The binder covered a largely hydrophobic patch of strands on the target, large ribosomal subunit protein bL21c, with lysines in the neighboring loops.

Target sequence: MKTKTYAIIEIGGKQLFIKKNYFYDINHINSQIGSIISLNKILLIQRNKLILIGKPYLKSVIIEAEILKHFQEKKILVLKMKRKKKQKRKQGYRNKLTRIFISNILLTNTFH

Starting minibinder, 86 residues: SREDEEFLAGIVDALMNSYRAADNPADVRMYMRLLRRFAFGVRDDYTPRSLELVERMIELFAEAYAKGMPEAELLRRLQAIAAEPQ

The two are predicted to dock like this:
């Protein structure tokens, strides 16, 4: 029997489709590596055959994520190139990212 | 498959709940966008035919809202789509 626990969340100004026990790279958040954060902007959840959609957020669901690391992406600017005088090399833009691990997806508070 | 049948039934239920909850056309657009994103996200778990049926259900949902379709009629039509061969 296959257990399906999927969600669509809003974090760092972006929507993500997530699965329990997977990791994702998001825009940097200022949280200590190893800490557990609660995600409360949950737009949709599937748990097995139950599918719920928020308006816009589901209040009865909590998703826990662990901060795994913070890092920067180095991007080299590769553009429509005209040959130019030899000058200092252009420095690429760096995106600050945080890797999170989705550890739990919990249905709460309507338990009663 | 049975898993696909359960998936389609779950989508029907989600659409009916959304139909009851929608207050305006912006709500409908929000539900459609979220369900399309969800269908893309689970695309490897279900047959391409099932995902096609989901898209047809989403389109019917939007049409039904625009026309003020009674809930019972929408449910019957969604269930008919869900009963098509996957």

Binder helix 1 lay against target Ile51 and Ile53, while helix 2 also covered target Tyr6, Ile8, Phe17, Leu43 and Leu44. Acidic binder residues paired with target Lys4 and Lys55. All structures and outcomes here were computed, not measured. Each variant was built on and compared with the parent sequence, the best design up to that point.

Replacing Phe7 with Tyr and Ala22 with Val greatly reduced predicted binding. Phe7 in helix 1 had rested on target Ile51, where a hydroxyl may be unwelcome, while loop residue Ala22 only grazed target Lys55. The variant could not be placed reliably, leaving its contacts unknown.

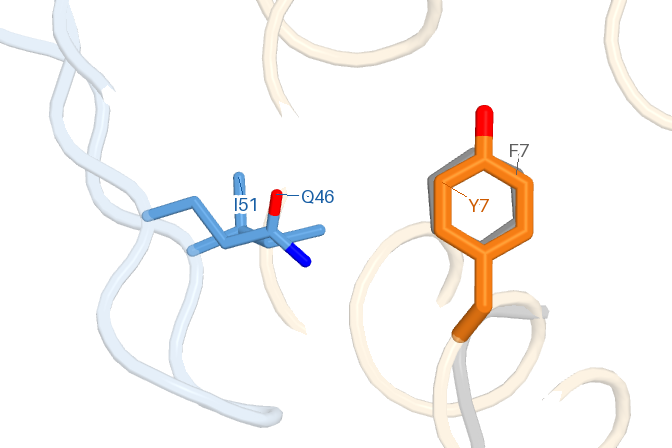
Phe7 to Tyr on the parent pose near target Gln46 and Ile51, with the old side chain gray, the new one orange and target residues blue. Dashes in these pictures mark polar contacts in a single prediction; the description keeps to bonds found in a majority of the models.

Ala14 to Asn with Tyr46 to Phe was predicted to be very damaging. Ala14 in helix 1 had faced target Ile51 and Ile53, unlikely partners for an amide. Loop residue Tyr46 had hydrogen-bonded to target Gln46, presumably through the hydroxyl that Phe lacks. No dependable complex emerged.

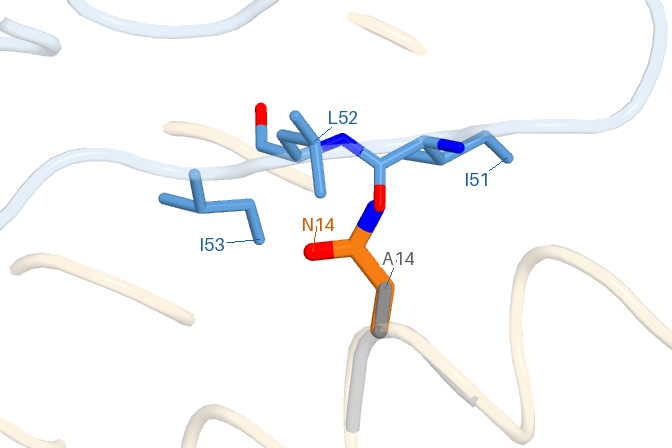
Ala14 to Asn on the parent pose, near target Ile51 and Ile53.

The variant carrying Asp23 to Gln and Leu34 to Phe was predicted to bind far more weakly. It removed a loop charge that had paired with target Lys55 and enlarged a helix 2 residue seated on target Ile8 and Leu43. Its placement was uncertain, and either replacement could have been responsible.

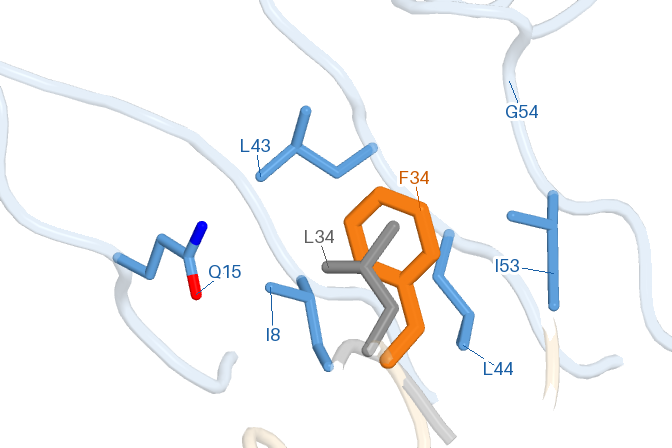
Leu34 to Phe, near target Ile8 and Leu43.

With Phe38 to Leu and Ala64 to Gly, predicted affinity was much lower. Phe38 in helix 2 had reached target Tyr6, Phe17, Leu44, Gln46 and Ile51. Ala64 made no lasting target contact, but flexible glycine may have loosened helix 3. Without a trustworthy complex, the cause stayed open.

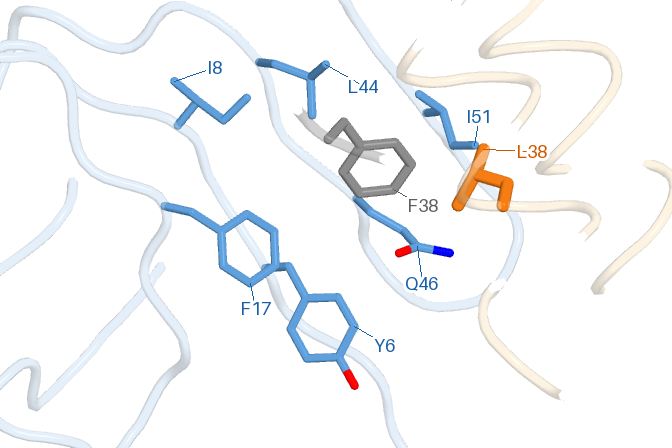
Phe38 to Leu on the parent pose, near target Phe17, Leu44 and Ile51.

Ala22 to Gly plus Leu35 to Val was expected to hurt badly. Leu35 in helix 2 had leaned on target Ile53. Valine is shorter and less suited to helices, and glycine could have slackened the loop, though no reliable arrangement was available to check either idea.

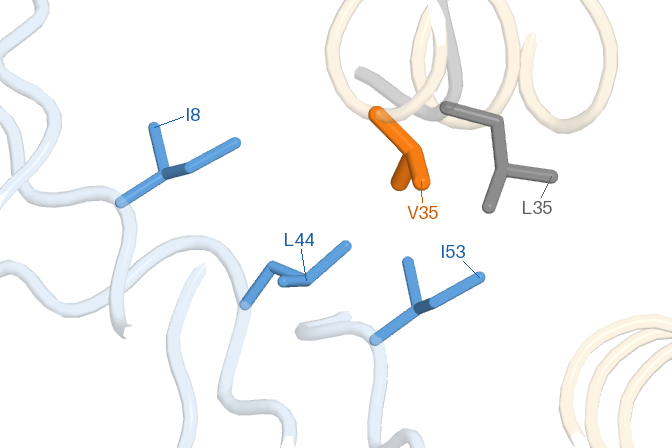
Leu35 to Val, near target Leu44 and Ile53.

Changing Ala22 to Asp and Tyr31 to Trp sharply reduced predicted binding. Tyr31 in helix 2 had covered target Ile53, where the larger indole may not fit. Any attraction between the new Asp and target Lys55 was insufficient to give a well-defined complex.

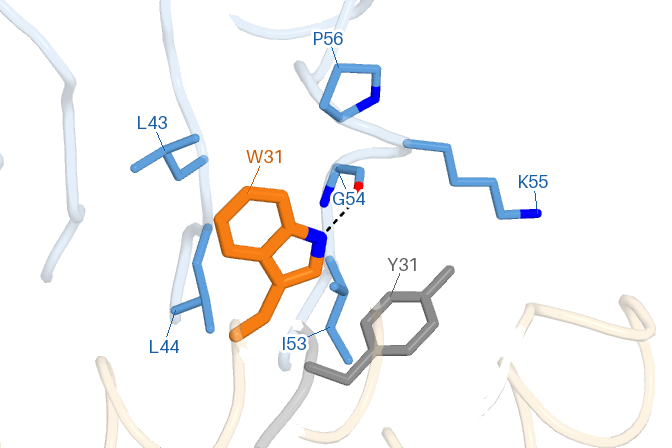
Tyr31 to Trp, near target Ile53 and Lys55.

Phe7 to Leu with Arg37 to Tyr gave far lower predicted affinity. The first took an aromatic ring away from target Ile51; the second put a rigid ring on helix 2 where flexible Arg had lain along target Ile8 and Gln15. The new contacts could not be determined.

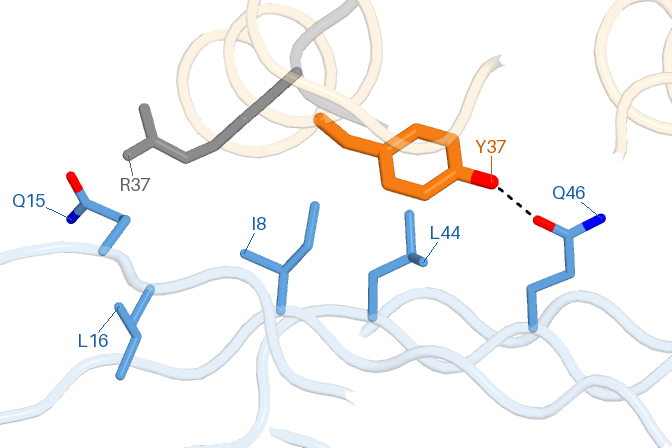
Arg37 to Tyr, near target Ile8 and Gln15.

Together, Arg37 to Pro and Tyr46 to Gln were predicted to be severely damaging. Proline lacks a backbone amide hydrogen and probably disrupted helix 2, while Gln gave up the ring that had met target Lys4. The binder had no clear placement.

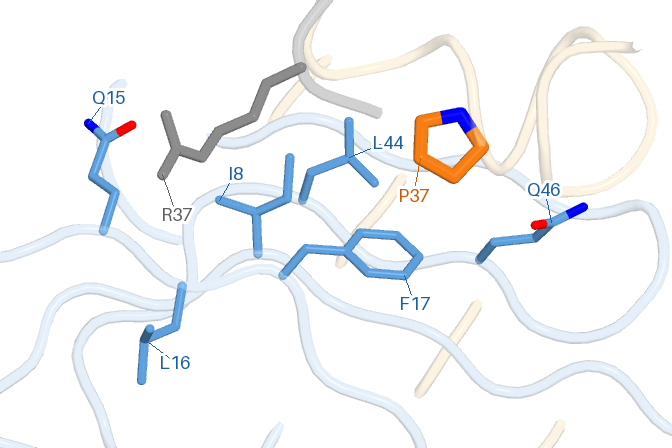
Arg37 to Pro on the parent pose, near target Ile8 and Gln15.

The combination of Gly10 to Leu and Tyr46 to Trp was predicted to bind much more weakly. Gly10 in helix 1 had just brushed target Lys49 and Ile51, perhaps leaving little room for a side chain. Trp may also have spoiled the hydrogen bond to target Gln46, but the model was too uncertain to tell.

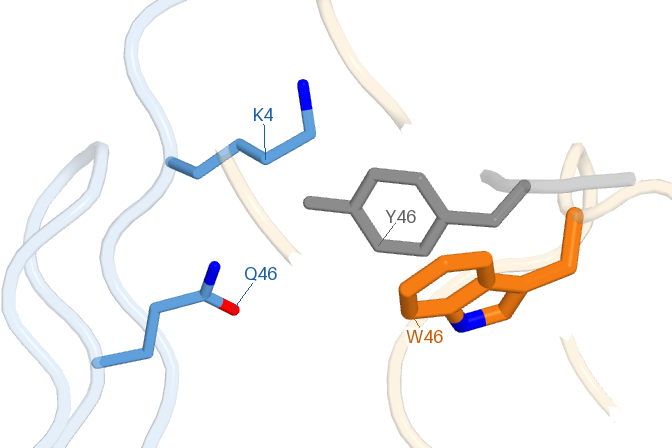
Tyr46 to Trp on the parent pose, near target Lys4 and Gln46.

After Asp23 to Leu and Tyr46 to Met, predicted binding was greatly reduced. Both loop positions lost polar groups, which had served the salt bridge to target Lys55 and probably the hydrogen bond to target Gln46. No convincing complex was found.

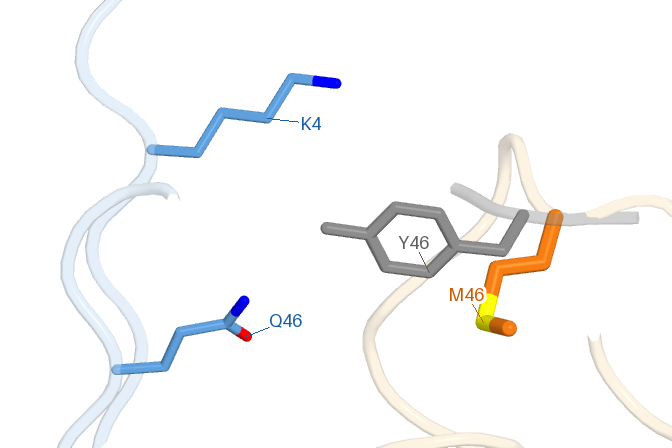
Tyr46 to Met, near target Lys4 and Gln46.

Arg37 to Gln with Gly41 to Ile left predicted binding essentially unchanged. Gln37 traded packing for a hydrogen bond to target Gln15, and Ile41 in helix 2 settled onto target Phe17, which glycine had hardly reached. Binder Val42 lost its packing against that ring, as did binder Asp45 against target Tyr6. Gains and losses apparently balanced, and the starting design remained the parent sequence.

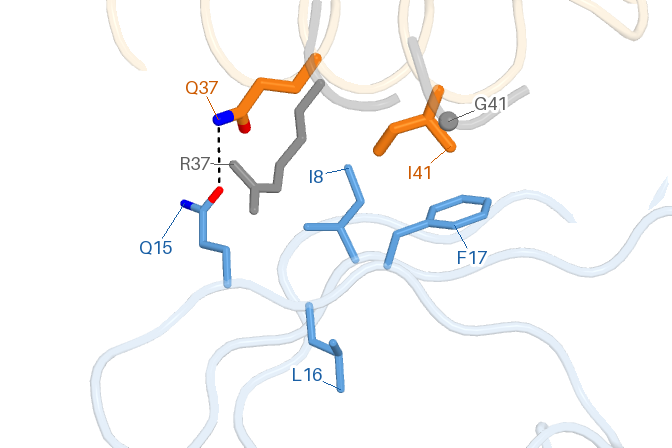
Arg37 to Gln and Gly41 to Ile, near target Gln15 and Phe17.

Replacing Glu3 with Ala and Phe38 with Asn was expected to hurt severely. Helix 1 lost the charge that had paired with target Lys4, and a small polar amide took over a mostly hydrophobic site. Both plausibly mattered, although the variant's contacts were unresolved.

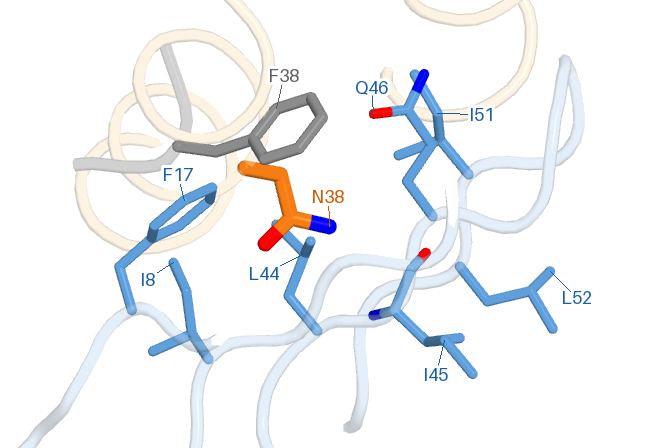
Phe38 to Asn on the parent pose, near target Phe17, Leu44 and Ile51.

Phe38 to Leu with Asp45 to Val greatly improved predicted binding. Leu38 kept target Leu44, Gln46 and Ile51 but no longer reached target Tyr6 or Phe17. At the end of helix 2, Asp45 had touched and hydrogen-bonded to target Tyr6; Val45 instead lay against target Lys4. Binder Tyr46 lost its contact with that lysine, and binder Phe7 gained one with target Gln46.

Leu38 had fared very differently alongside Gly64, so its companion replacement evidently mattered. Valine may suit the nonpolar stem of lysine and cost less to bury than a carboxylate, but neither replacement was tested alone. Both entered the parent sequence.

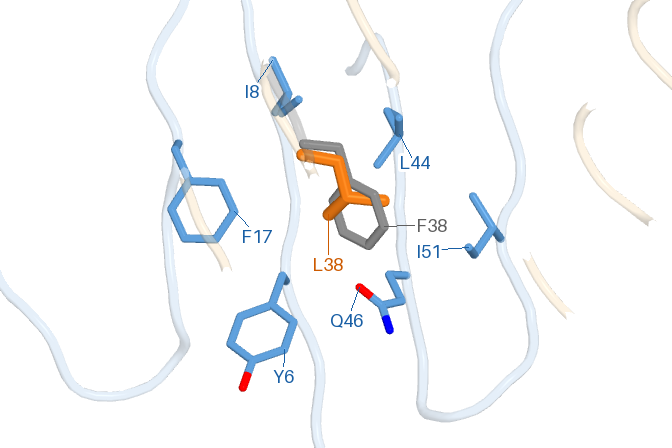
Phe38 to Leu, near target Leu44, Gln46 and Ile51.

With Glu3 to Asp and Arg37 to Met, predicted affinity was higher. Asp3 kept the salt bridge to target Lys4 and also packed against it. Met37 stayed on target Ile8 and Gln15, without the hydrogen bond Arg had made to the Gln15 backbone in the parent. Binder Tyr46 regained target Lys4, while binder Met30 left target Pro56. A snugger charge pair or an uncharged chain beside the isoleucine could explain the gain, and both replacements were carried forward.

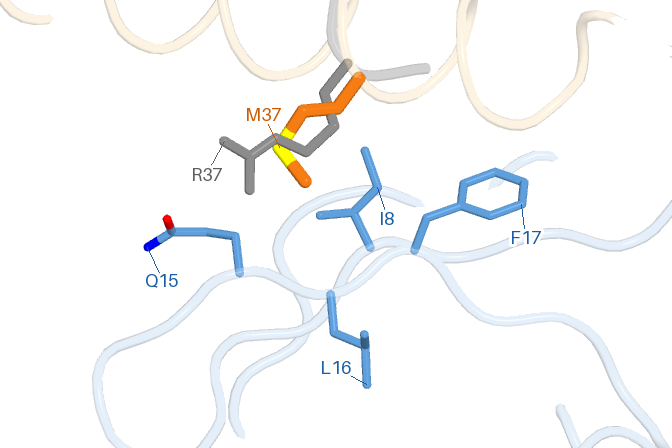
Arg37 to Met, near target Ile8 and Gln15.

Gly10 to Ile plus Met37 to Lys was predicted to be highly damaging. Lys put a charge back beside target Ile8, although Arg had been accommodated there. Ile may have crowded target Lys49 and Ile51, as suspected for Leu10, but no reliable complex showed this.

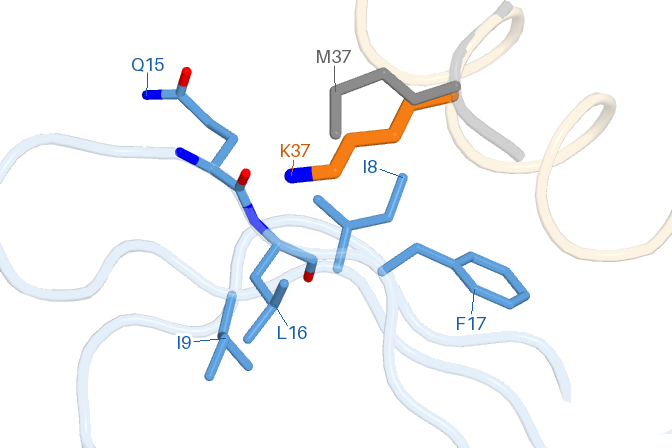
Met37 to Lys on the parent pose, near target Ile8 and Gln15.

Changing Leu34 to Gln and Met37 to Phe left predicted affinity about level. Gln34 kept target Leu43 and exchanged target Ile8 for Ile53. Phe37 spread across target Ile8, Gln15, Leu16 and Phe17, and binder Met30 picked up target Lys55 and Pro56. The cost of burying an amide may have offset the wider packing. Neither replacement was kept.

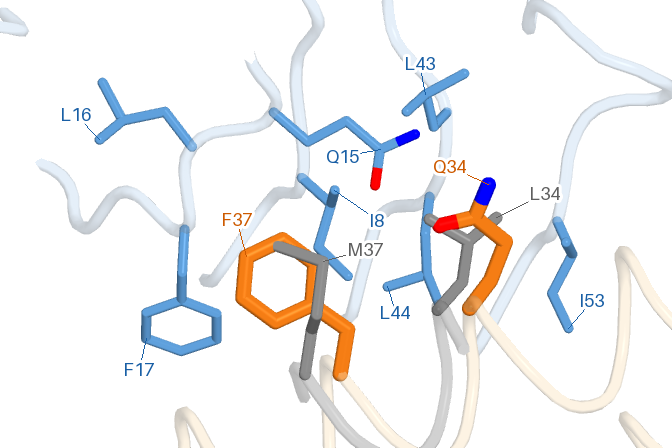
Met37 to Phe and Leu34 to Gln, near target Ile8, Phe17 and Leu43.

The variant with Ala14 to His and Tyr46 to Asn was predicted to bind far more weakly. His added bulk where Ala had fitted against target Ile51, and Asn was probably too short to span target Lys4 and Gln46 as Tyr had. The binder's position remained uncertain.

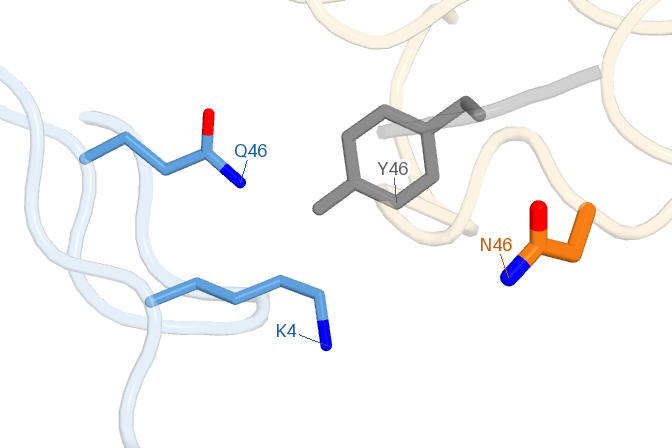
Tyr46 to Asn on the parent pose, near target Lys4 and Gln46.

Arg33 to Val with Leu35 to Phe was predicted to be tolerated, with no clear gain. Arg33 in helix 2 had only skimmed target Gln15, and Val33 made no consistent contact. Phe35 rested on target Ile53 as Leu had, suggesting that either large hydrophobic residue could serve. The parent sequence was retained.

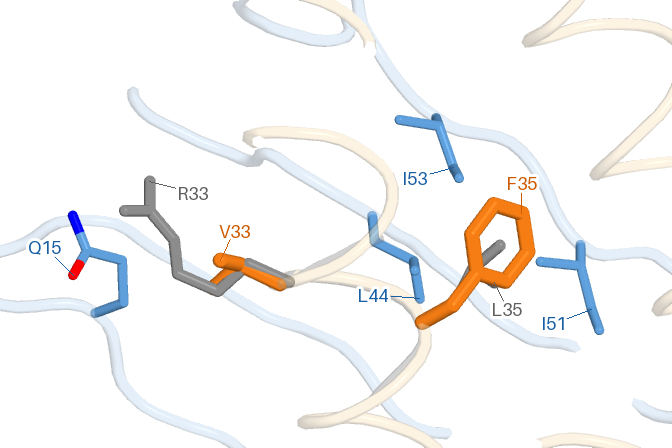
Leu35 to Phe and Arg33 to Val, near target Gln15 and Ile53.

After Asp3 to Ser and Asp27 to Asn, predicted binding was about unchanged. Ser3 replaced the salt bridge and packing at target Lys4 with a hydrogen bond. Asp27 in helix 2, initially paired with target Lys55, had no stable target contact by this stage, and neither did Asn27. Neither charge appeared essential, and the variant was not adopted.

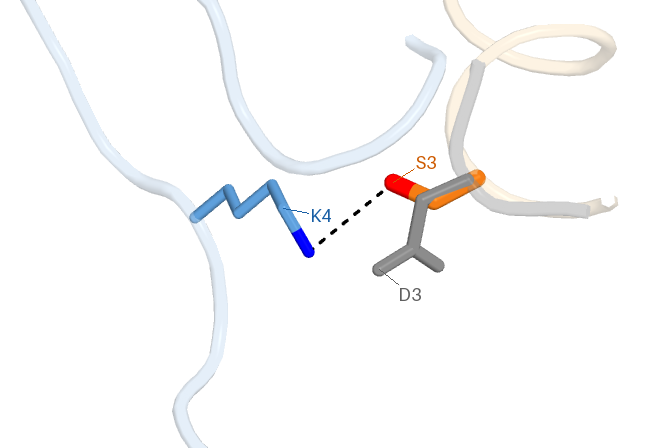
Asp3 to Ser, near target Lys4.

The best design overall carried Glu3 to Asp, Arg37 to Met, Phe38 to Leu and Asp45 to Val. It was predicted to bind far more tightly than the start, with a confidently modeled interface.

Final sequence: SRDDEEFLAGIVDALMNSYRAADNPADVRMYMRLLRMLAFGVRDVYTPRSLELVERMIELFAEAYAKGMPEAELLRRLQAIAAEPQ

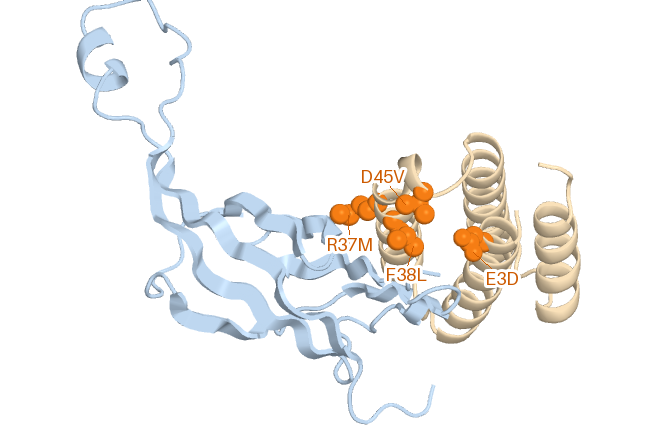
The final complex, with the target pale blue, the binder pale orange and side chains that differ from the start as orange spheres.

Against this target, the predictions favored a hydrophobic face on binder helix 2: Tyr31 and Leu35 on target Ile53, Leu34 on target Ile8 and Leu43, Met37 on target Ile8 and Gln15, Leu38 on target Leu44 and Ile51, Val42 on target Tyr6 and Phe17, and Val45 on target Lys4. From helix 1, Phe7, Ile11 and the small Ala14 enclosed target Ile51. Polar contacts held the edges, with binder Asp23 and the Ala21 backbone meeting target Lys55, Tyr46 bonding to target Gln46, and an acid or hydrogen-bonding residue at position 3 engaging target Lys4.

Binder positions 27, 33, 35 and 37 allowed some variation. The predictions disfavored variants with bulk at positions 10 or 14, a polar residue at 38, loss of Asp23 or Tyr46, or a new proline or glycine within a helix. Because every replacement came paired with another, these cautions are inferences rather than isolated effects.